Scientist: The target is an SP-RING-type domain-containing protein from Amblyomma americanum: MFLPTCASCGVQVSLDCPLAQRTINIPCRGVRCGHAQCFDVYSYLGCHEATLEPSWCCPVCREKVFVQDIRVDVFTLNILIRAGARFNAVELRADGSCEFPTSGDDRNVSGGKDSSAKAEAAP

The starting nanobody, numbered sequentially rather than by an antibody scheme, is: QVQLVETGGGLVQPGGSLRLSCTASGFTGSIYFMTWYRQAPGKQRELVAVILTINNDSNYTDSVRGRFTISRDNTKNMVYLQMNSLKPEDTAVYYCNVNEDNSWGQGTQVTVSS

Predicted structure:
């Protein structure tokens, strides 16, 4: 787990859509999703409407997310507005606060650490 | 070309209420996402509320949750914001938007002061 600059553990989530691999415009999750990571409403609908056999599965947790199950996430939307085009990730803390990572100040930065939780210096 | 007209702003005392309206015209596609934003002087525009037309799911930024209600008229391209229990920190120009379009209206000024 990658620790942020404070003592609390944080979770880094992407501001890029896992389907479109570009900045999320309208962040959403399904009603049954138990994860912080969002995907983009437009990309999700377009992907499943364009395929012959759409799965309607969340690209993160694989739970079914039909149109009636889509829920907009204003928490992530506010983060996206604050980030502008500057950041592709944010750190979420257990108390609900968020910070942009220092390595993410430049959207093109790819740090020597993995962007996933397994890159943490925990041991 | 999309045109957005916000109305319903005004001067109100703390604890008061206002109802904002937004009319979208010139839109040639389906509208499936409507939002209210606000911008106080010297601050960045911030999200207030959002509604999805595909399932009517709505959500709010924490500072207004429980006080503001977003709604829409399915038969018209109109979105509303009912603002109750207004506070001085709600003072801002309020803007609506549809489908994340780059077009913005002039907004409507809401001023909350005693």
């Amino acid at each position: 787990m990658f620790l942020p600059t404070c003592a609390s553990c944080g979770v880094q989530v992407s501001l890029d859509c896992p389907l479109a691999q570009r900045t999320i415009n309208i962040p959403c999750r399904g009603v049954r999703c138990g994860h912080a990571q969002c995907f983009d409403v437009y990309s999700y609908l377009g992907c499943h409407e364009a395929t012959l056999e759409p799965s309607w599965c969340c690209p993160v947790c694989r739970e079914k997310v039909f149109v009636q199950d889509i829920r907009v996430d204003v928490f992530t939307l506010n983060i996206l507005i604050r980030a502008g085009a500057r950041f592709n990730a944010v750190e979420l803390r257990a108390d609900g606060s968020c910070e942009f990572p220092t390595s993410g100040d430049d959207r093109n930065v790819s740090g020597g650490k993995d962007s996933s939780a397994k890159a943490e210096a925990a041991p | 070309q999309v045109q957005l007209v916000e109305t319903g702003g005004g001067l109100v005392q703390p604890g008061g209420s206002l109802r904002l309206s937004c009319t979208a015209s010139g839109f040639t596609g389906s509208i499936y996402f409507m939002t209210w934003y606000r911008q106080a002087p010297g601050k960045q525009r911030e999200l207030v509320a959002v509604i999805l037309t595909i399932n009517n799911d709505s959500n709010y930024t924490d500072s207004v949750r429980g006080r503001f209600t977003i709604s829409r008229d399915n038969t018209k391209n109109m979105v509303y914001l009912q603002m109750n229990s207004l506070k001085p920190e709600d003072t801002a120009v309020y803007y609506c938007n549809v489908n994340e379009d780059n077009s913005w209206g002039q907004g409507t000024q809401v001023t909350v002061s005693s």

Colleague: Every structure and binding outcome here is a prediction, with no affinity measurement behind it.

Scientist: What do the binder substitutions I31L+I54L do?

Colleague: Predicted binding is much weaker. I31 in CDR1 has no steady contact, while I54 in CDR2 rests against target L45 and V67. The variant cannot be placed reliably, so its contacts offer no explanation.

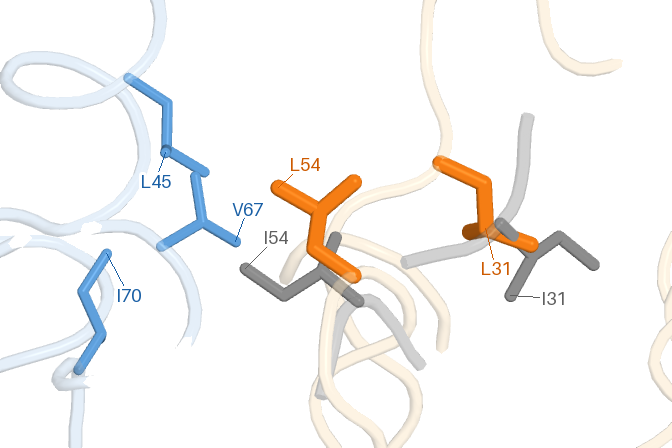
I31L+I54L near target L45, V67 and I70, with old side chains gray, new ones orange and target residues blue. Dashes in these pictures mark polar contacts in a single prediction; some don't hold up in repeat predictions, and the text doesn't count them.

Scientist: And Y32F+L52M?

Colleague: That is expected to hurt badly. Originally, binder Y32 meets target Y42, and L52 meets target V72. With the hydroxyl removed and a more flexible chain at 52, no dependable complex emerges.

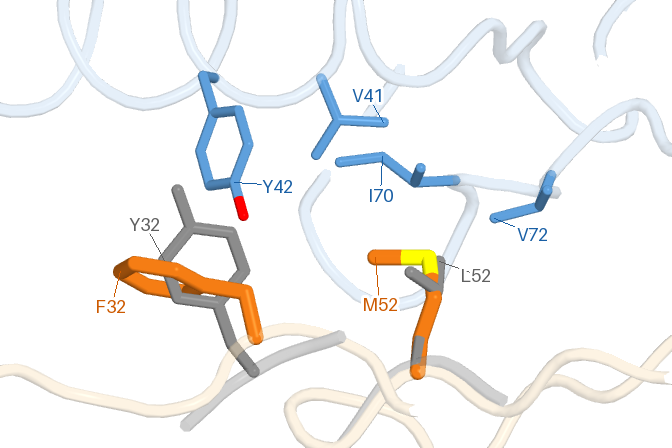
Y32F+L52M beside target Y42 and V72.

Scientist: What about L52V+I54T, both in CDR2?

Colleague: It is a poorer predicted binder, with uncertain placement. Smaller side chains may cover the target's hydrophobic V72, L45 and V67 less well.

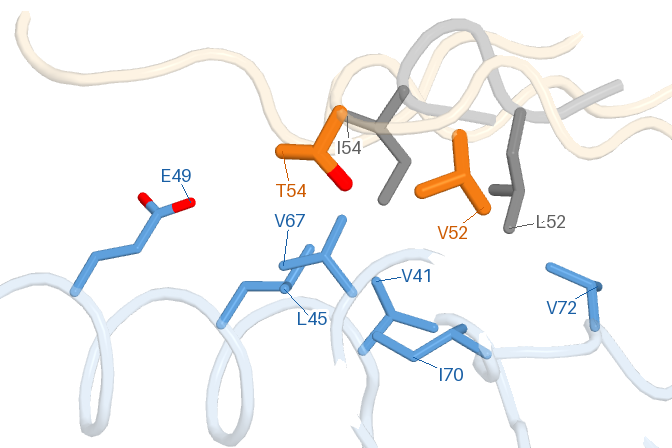
L52V+I54T with target L45, V67 and V72.

Scientist: How does D57A+N99T fare?

Colleague: It is predicted to be tolerated, without gain, so the starting design remains our template. Alanine gives up D57's salt bridge to target R71 and hydrogen bond to the V72 backbone. In CDR3, residue 99 grazes target N25 instead of Y42, and E100 gains a salt bridge to target R22, which may compensate.

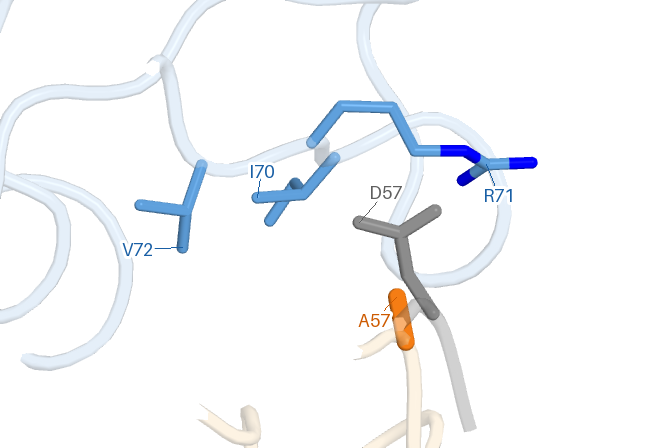
D57A near target I70, R71 and V72.

Scientist: And Y32F+N55L?

Colleague: The pair is predicted to impair binding severely, leaving no credible pose. Binder N55 hydrogen-bonds to the target backbone at V67 and I70, which leucine's side chain cannot do, though Y32F may also contribute.

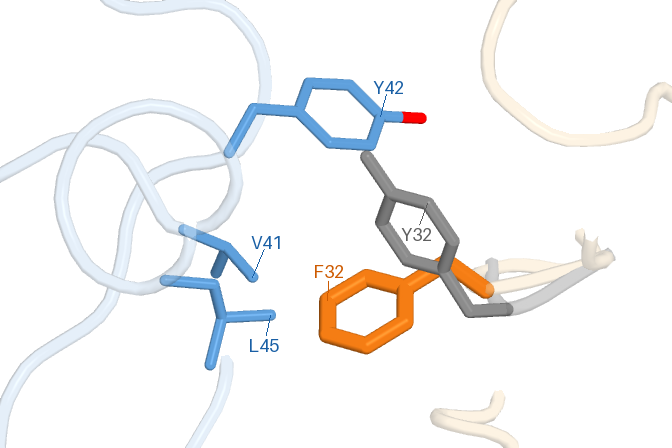
Y32F overlaid beside target V41, Y42 and L45.

Scientist: What comes of F33Y+L52H+D57E+E100R?

Colleague: Far weaker predicted binding, with no settled arrangement. Binder F33 and L52 lie against target I26 and V72, where added polarity may be unwelcome, but the four effects cannot be separated.

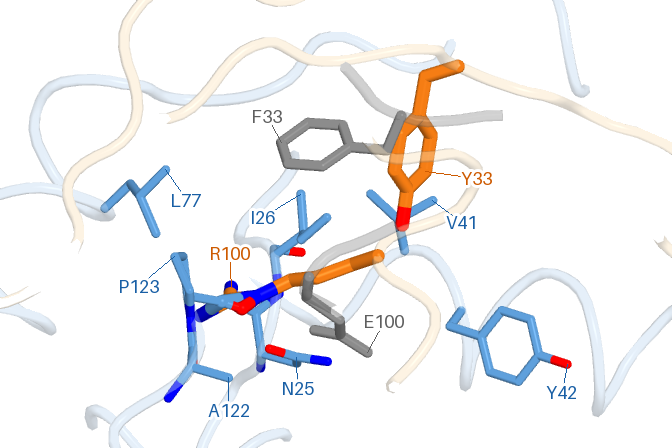
F33Y+E100R around target N25, I26 and Y42.

Scientist: And Y32I+V50I+N55H+D57W?

Colleague: This is predicted to be very damaging, and the template stays. There is no trustworthy pose, but bulky rings replacing binder N55 and D57 plausibly disrupt their bonds along the target strand from I70 to V72.

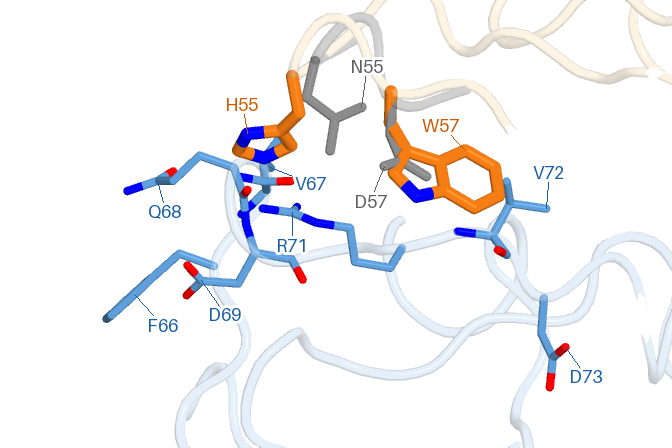
N55H+D57W overlaid near target V67, R71 and V72.

Scientist: What about N99Y+E100R+D101S in CDR3?

Colleague: Predicted binding is stronger, and this becomes the template. Where N99 only brushed target Y42, Y99 lies against both Y42 and N25 and hydrogen-bonds to the latter. Binder residue 100 loosens its contact with target N25, and 101 has no steady partner either way. The larger ring may explain the gain, though it is not isolated.

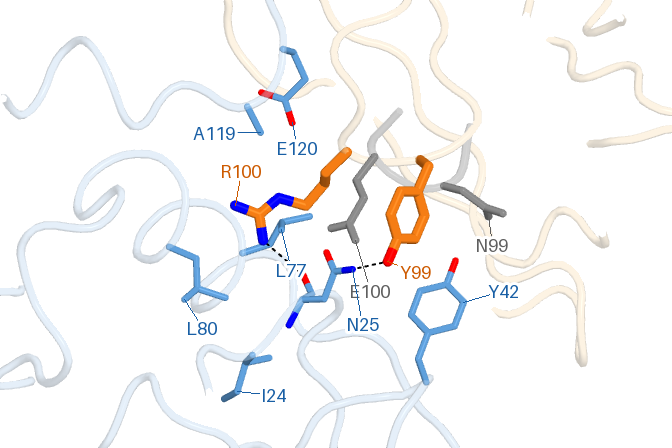
N99Y+E100R overlaid near target I24, N25 and Y42.

Scientist: How does Y32R+F33L+R100N+S101D compare with that template?

Colleague: It is a much poorer predicted binder, without a reliable pose. CDR1 loses the rings facing target Y42, I26, V72 and L77, while three positions change charge, so the cause is unclear.

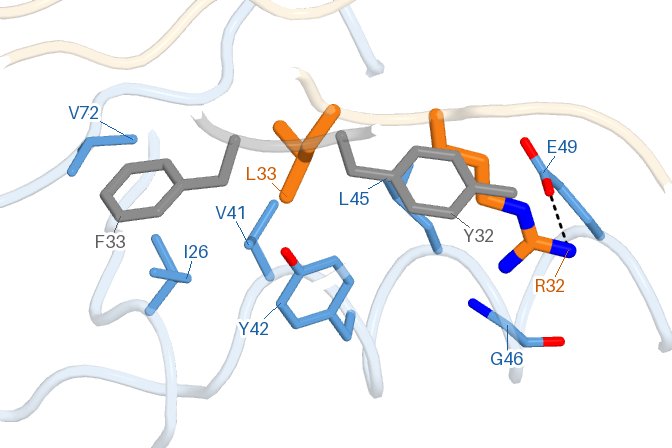
Y32R+F33L beside target I26, Y42 and V72.

Scientist: And F33N+N59T?

Colleague: That is expected to help, and both carry forward. Binder N33 keeps contact with target I26 and trades V72 and L77 for hydrogen bonds to Y42. Binder Y32 adds a backbone bond to Y42 and contact with target V41, while L52 reaches target I70. These gains apparently outweigh binder positions 57 and 59 losing their bonds to the V72 backbone.

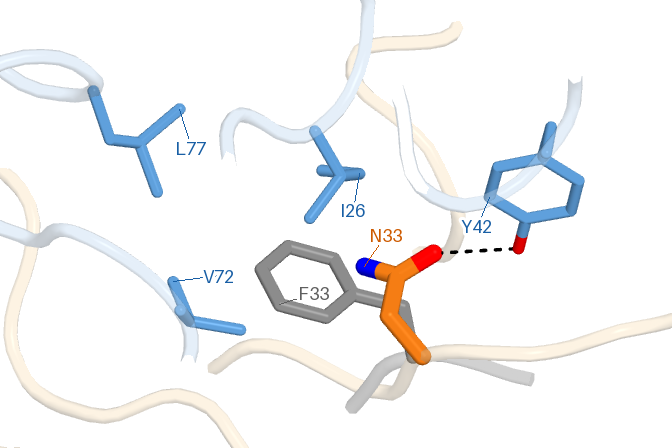
F33N among target I26, Y42, V72 and L77.

Scientist: What does the round with I31L+T59N give?

Colleague: A better predicted binder, and a new template. Binder N59 and D57 both regain their hydrogen bonds to the target's V72 backbone, although L52 leaves target I70 and R100 loses a backbone bond to target N25. Residue 31 still just skims target Y42, so the restored asparagine seems the likelier cause.

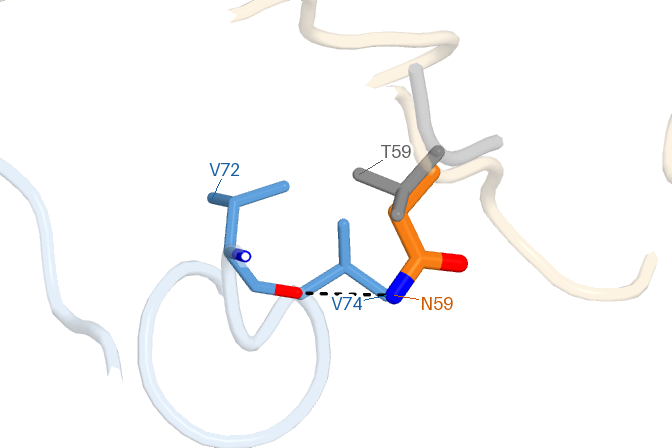
T59N beside target V72 and V74.

Scientist: And Y32F+D57S+Y99N+R100E?

Colleague: Predicted binding falls sharply, and placement becomes uncertain. Serine cannot keep D57's salt bridge to target R71, and both CDR3 residues touching target N25 change. Binder Y32's hydrogen bond to target E49 may go too.

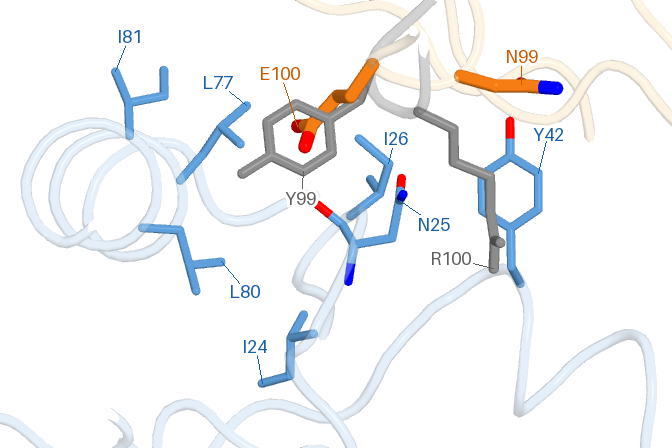
Y99N+R100E overlaid near target N25, L77 and I81.

Scientist: What about Y32F+N33L+I54L+S58T?

Colleague: The set is predicted to improve binding and becomes the template. L33 exchanges a hydrogen bond to target Y42 for hydrophobic contact spanning I26, V72 and L77. F32 loses most of tyrosine's contacts, but binder L31 now lies against Y42 and makes a backbone hydrogen bond to it. L54 retains target L45 and V67, and T58 has no steady partner. Y32F, L33 and I54L all appeared in poorer variants, so their effects probably depend on their company.

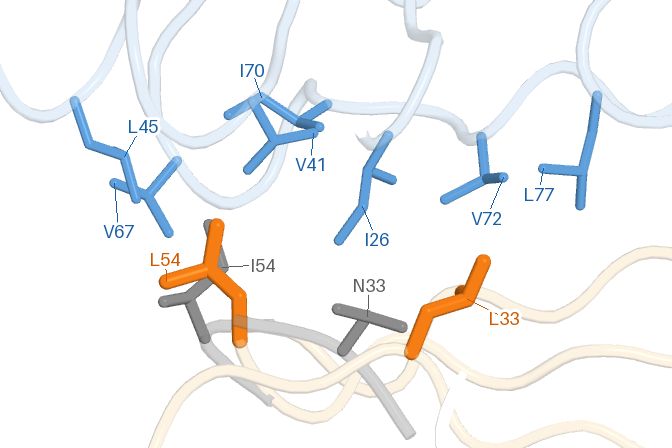
N33L+I54L among target I26, L45, V67, V72 and L77.

Scientist: And L33F+L54I+N59L+Y99Q?

Colleague: That is expected to hurt greatly, with no convincing complex. Leucine cannot supply binder N59's side-chain hydrogen bond, and glutamine may poorly replace Y99, which by now rests on target L77 and I81.

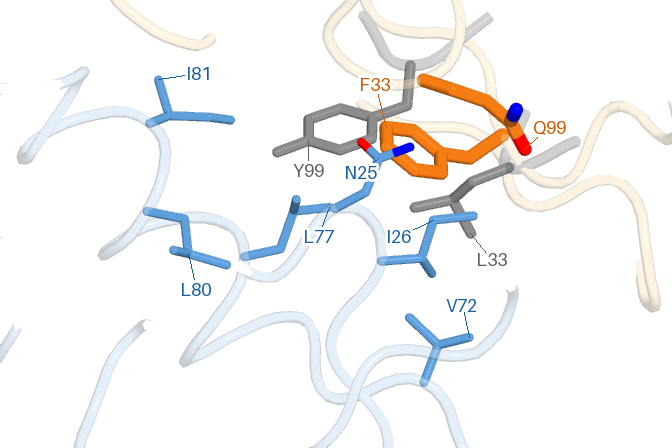
L33F+Y99Q near target I26, L77 and I81.

Scientist: How about F32Q+L33P+N102S?

Colleague: Predicted binding is far weaker, and the pose unresolved. Binder F32 and N102 make little or no contact, so suspicion falls on proline, which removes L33's hydrophobic reach and may distort CDR1.

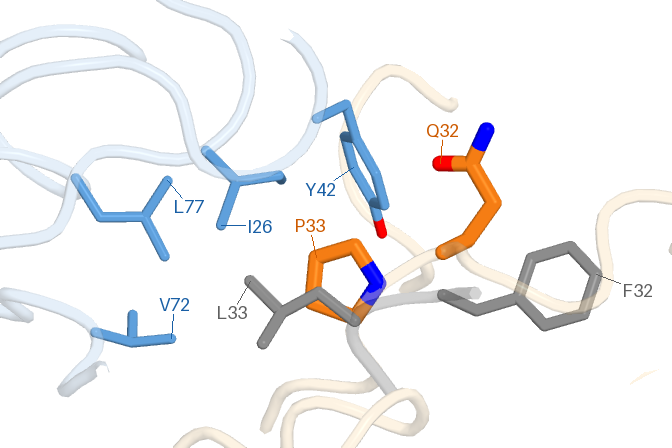
F32Q+L33P beside target I26, Y42, V72 and L77.

Scientist: What does V50I+L54M do?

Colleague: It is predicted to be highly damaging. Binder V50 sits against target V72 and V74, and L54 against L45 and V67. Longer chains may fit badly there, but no reliable pose confirms it.

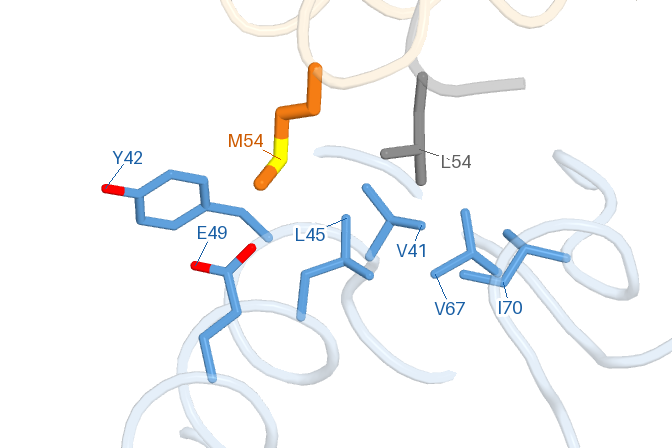
L54M near target L45, V67 and I70.

Scientist: And L33Y+R100E?

Colleague: A far poorer predicted binder, with no secure placement. Tyrosine brings bulk and a hydroxyl to L33's hydrophobic patch. Glutamate's side chain cannot donate hydrogen bonds as binder R100 now does to the target's I24 backbone, and its bond to N25 may also suffer.

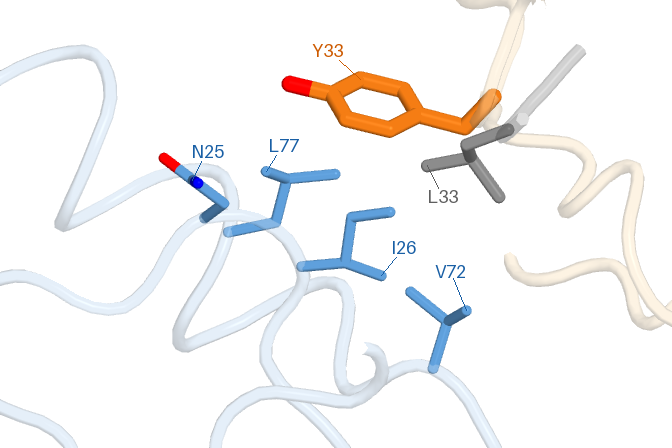
L33Y among target N25, I26, V72 and L77.

Scientist: Which design is best overall?

Colleague: The template from the Y32F+N33L+I54L+S58T round. Relative to the start it carries I31L+Y32F+F33L+I54L+S58T+N99Y+E100R+D101S, with far stronger predicted binding and a confidently modelled interface.

Its sequence is: QVQLVETGGGLVQPGGSLRLSCTASGFTGSLFLMTWYRQAPGKQRELVAVILTLNNDTNYTDSVRGRFTISRDNTKNMVYLQMNSLKPEDTAVYYCNVYRSNSWGQGTQVTVSS

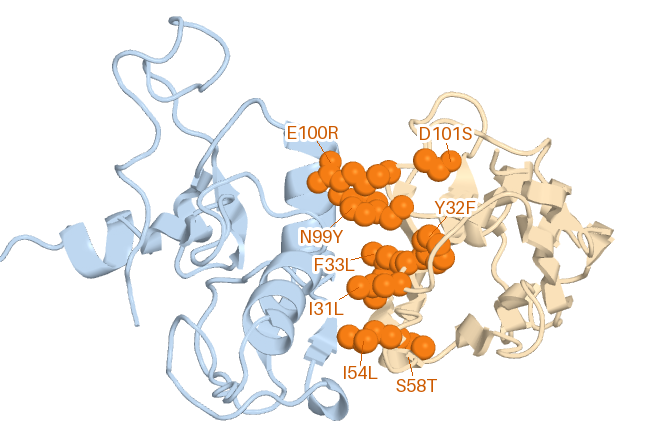
The final complex, with the target pale blue, the binder pale orange and side chains that differ from the start as orange spheres.

Scientist: So what does this target want from a binder?

Colleague: The predictions favor medium-sized aliphatic side chains on its hydrophobic surface: binder L31 on target V41 and Y42, L33 on I26, V72 and L77, V50 and L52 around V72, L54 on L45 and V67, and framework L47 on the helix bearing V74 and L77.

They also favor short polar side chains, binder N55, D57 and N59, bonding to the target backbone at V67, I70 and V72, with D57 pairing with target R71, although losing that pair is tolerated in one combination. In CDR3, they favor an aromatic Y99 against target L77 and I81, and a hydrogen-bond donor, R100, at target I24 and N25.

They disfavor combinations that put leucine at binder 55 or 59, put tyrosine or proline at 33, or alter V50 or L52. Since the substitutions always come in groups, each single-position preference remains an inference.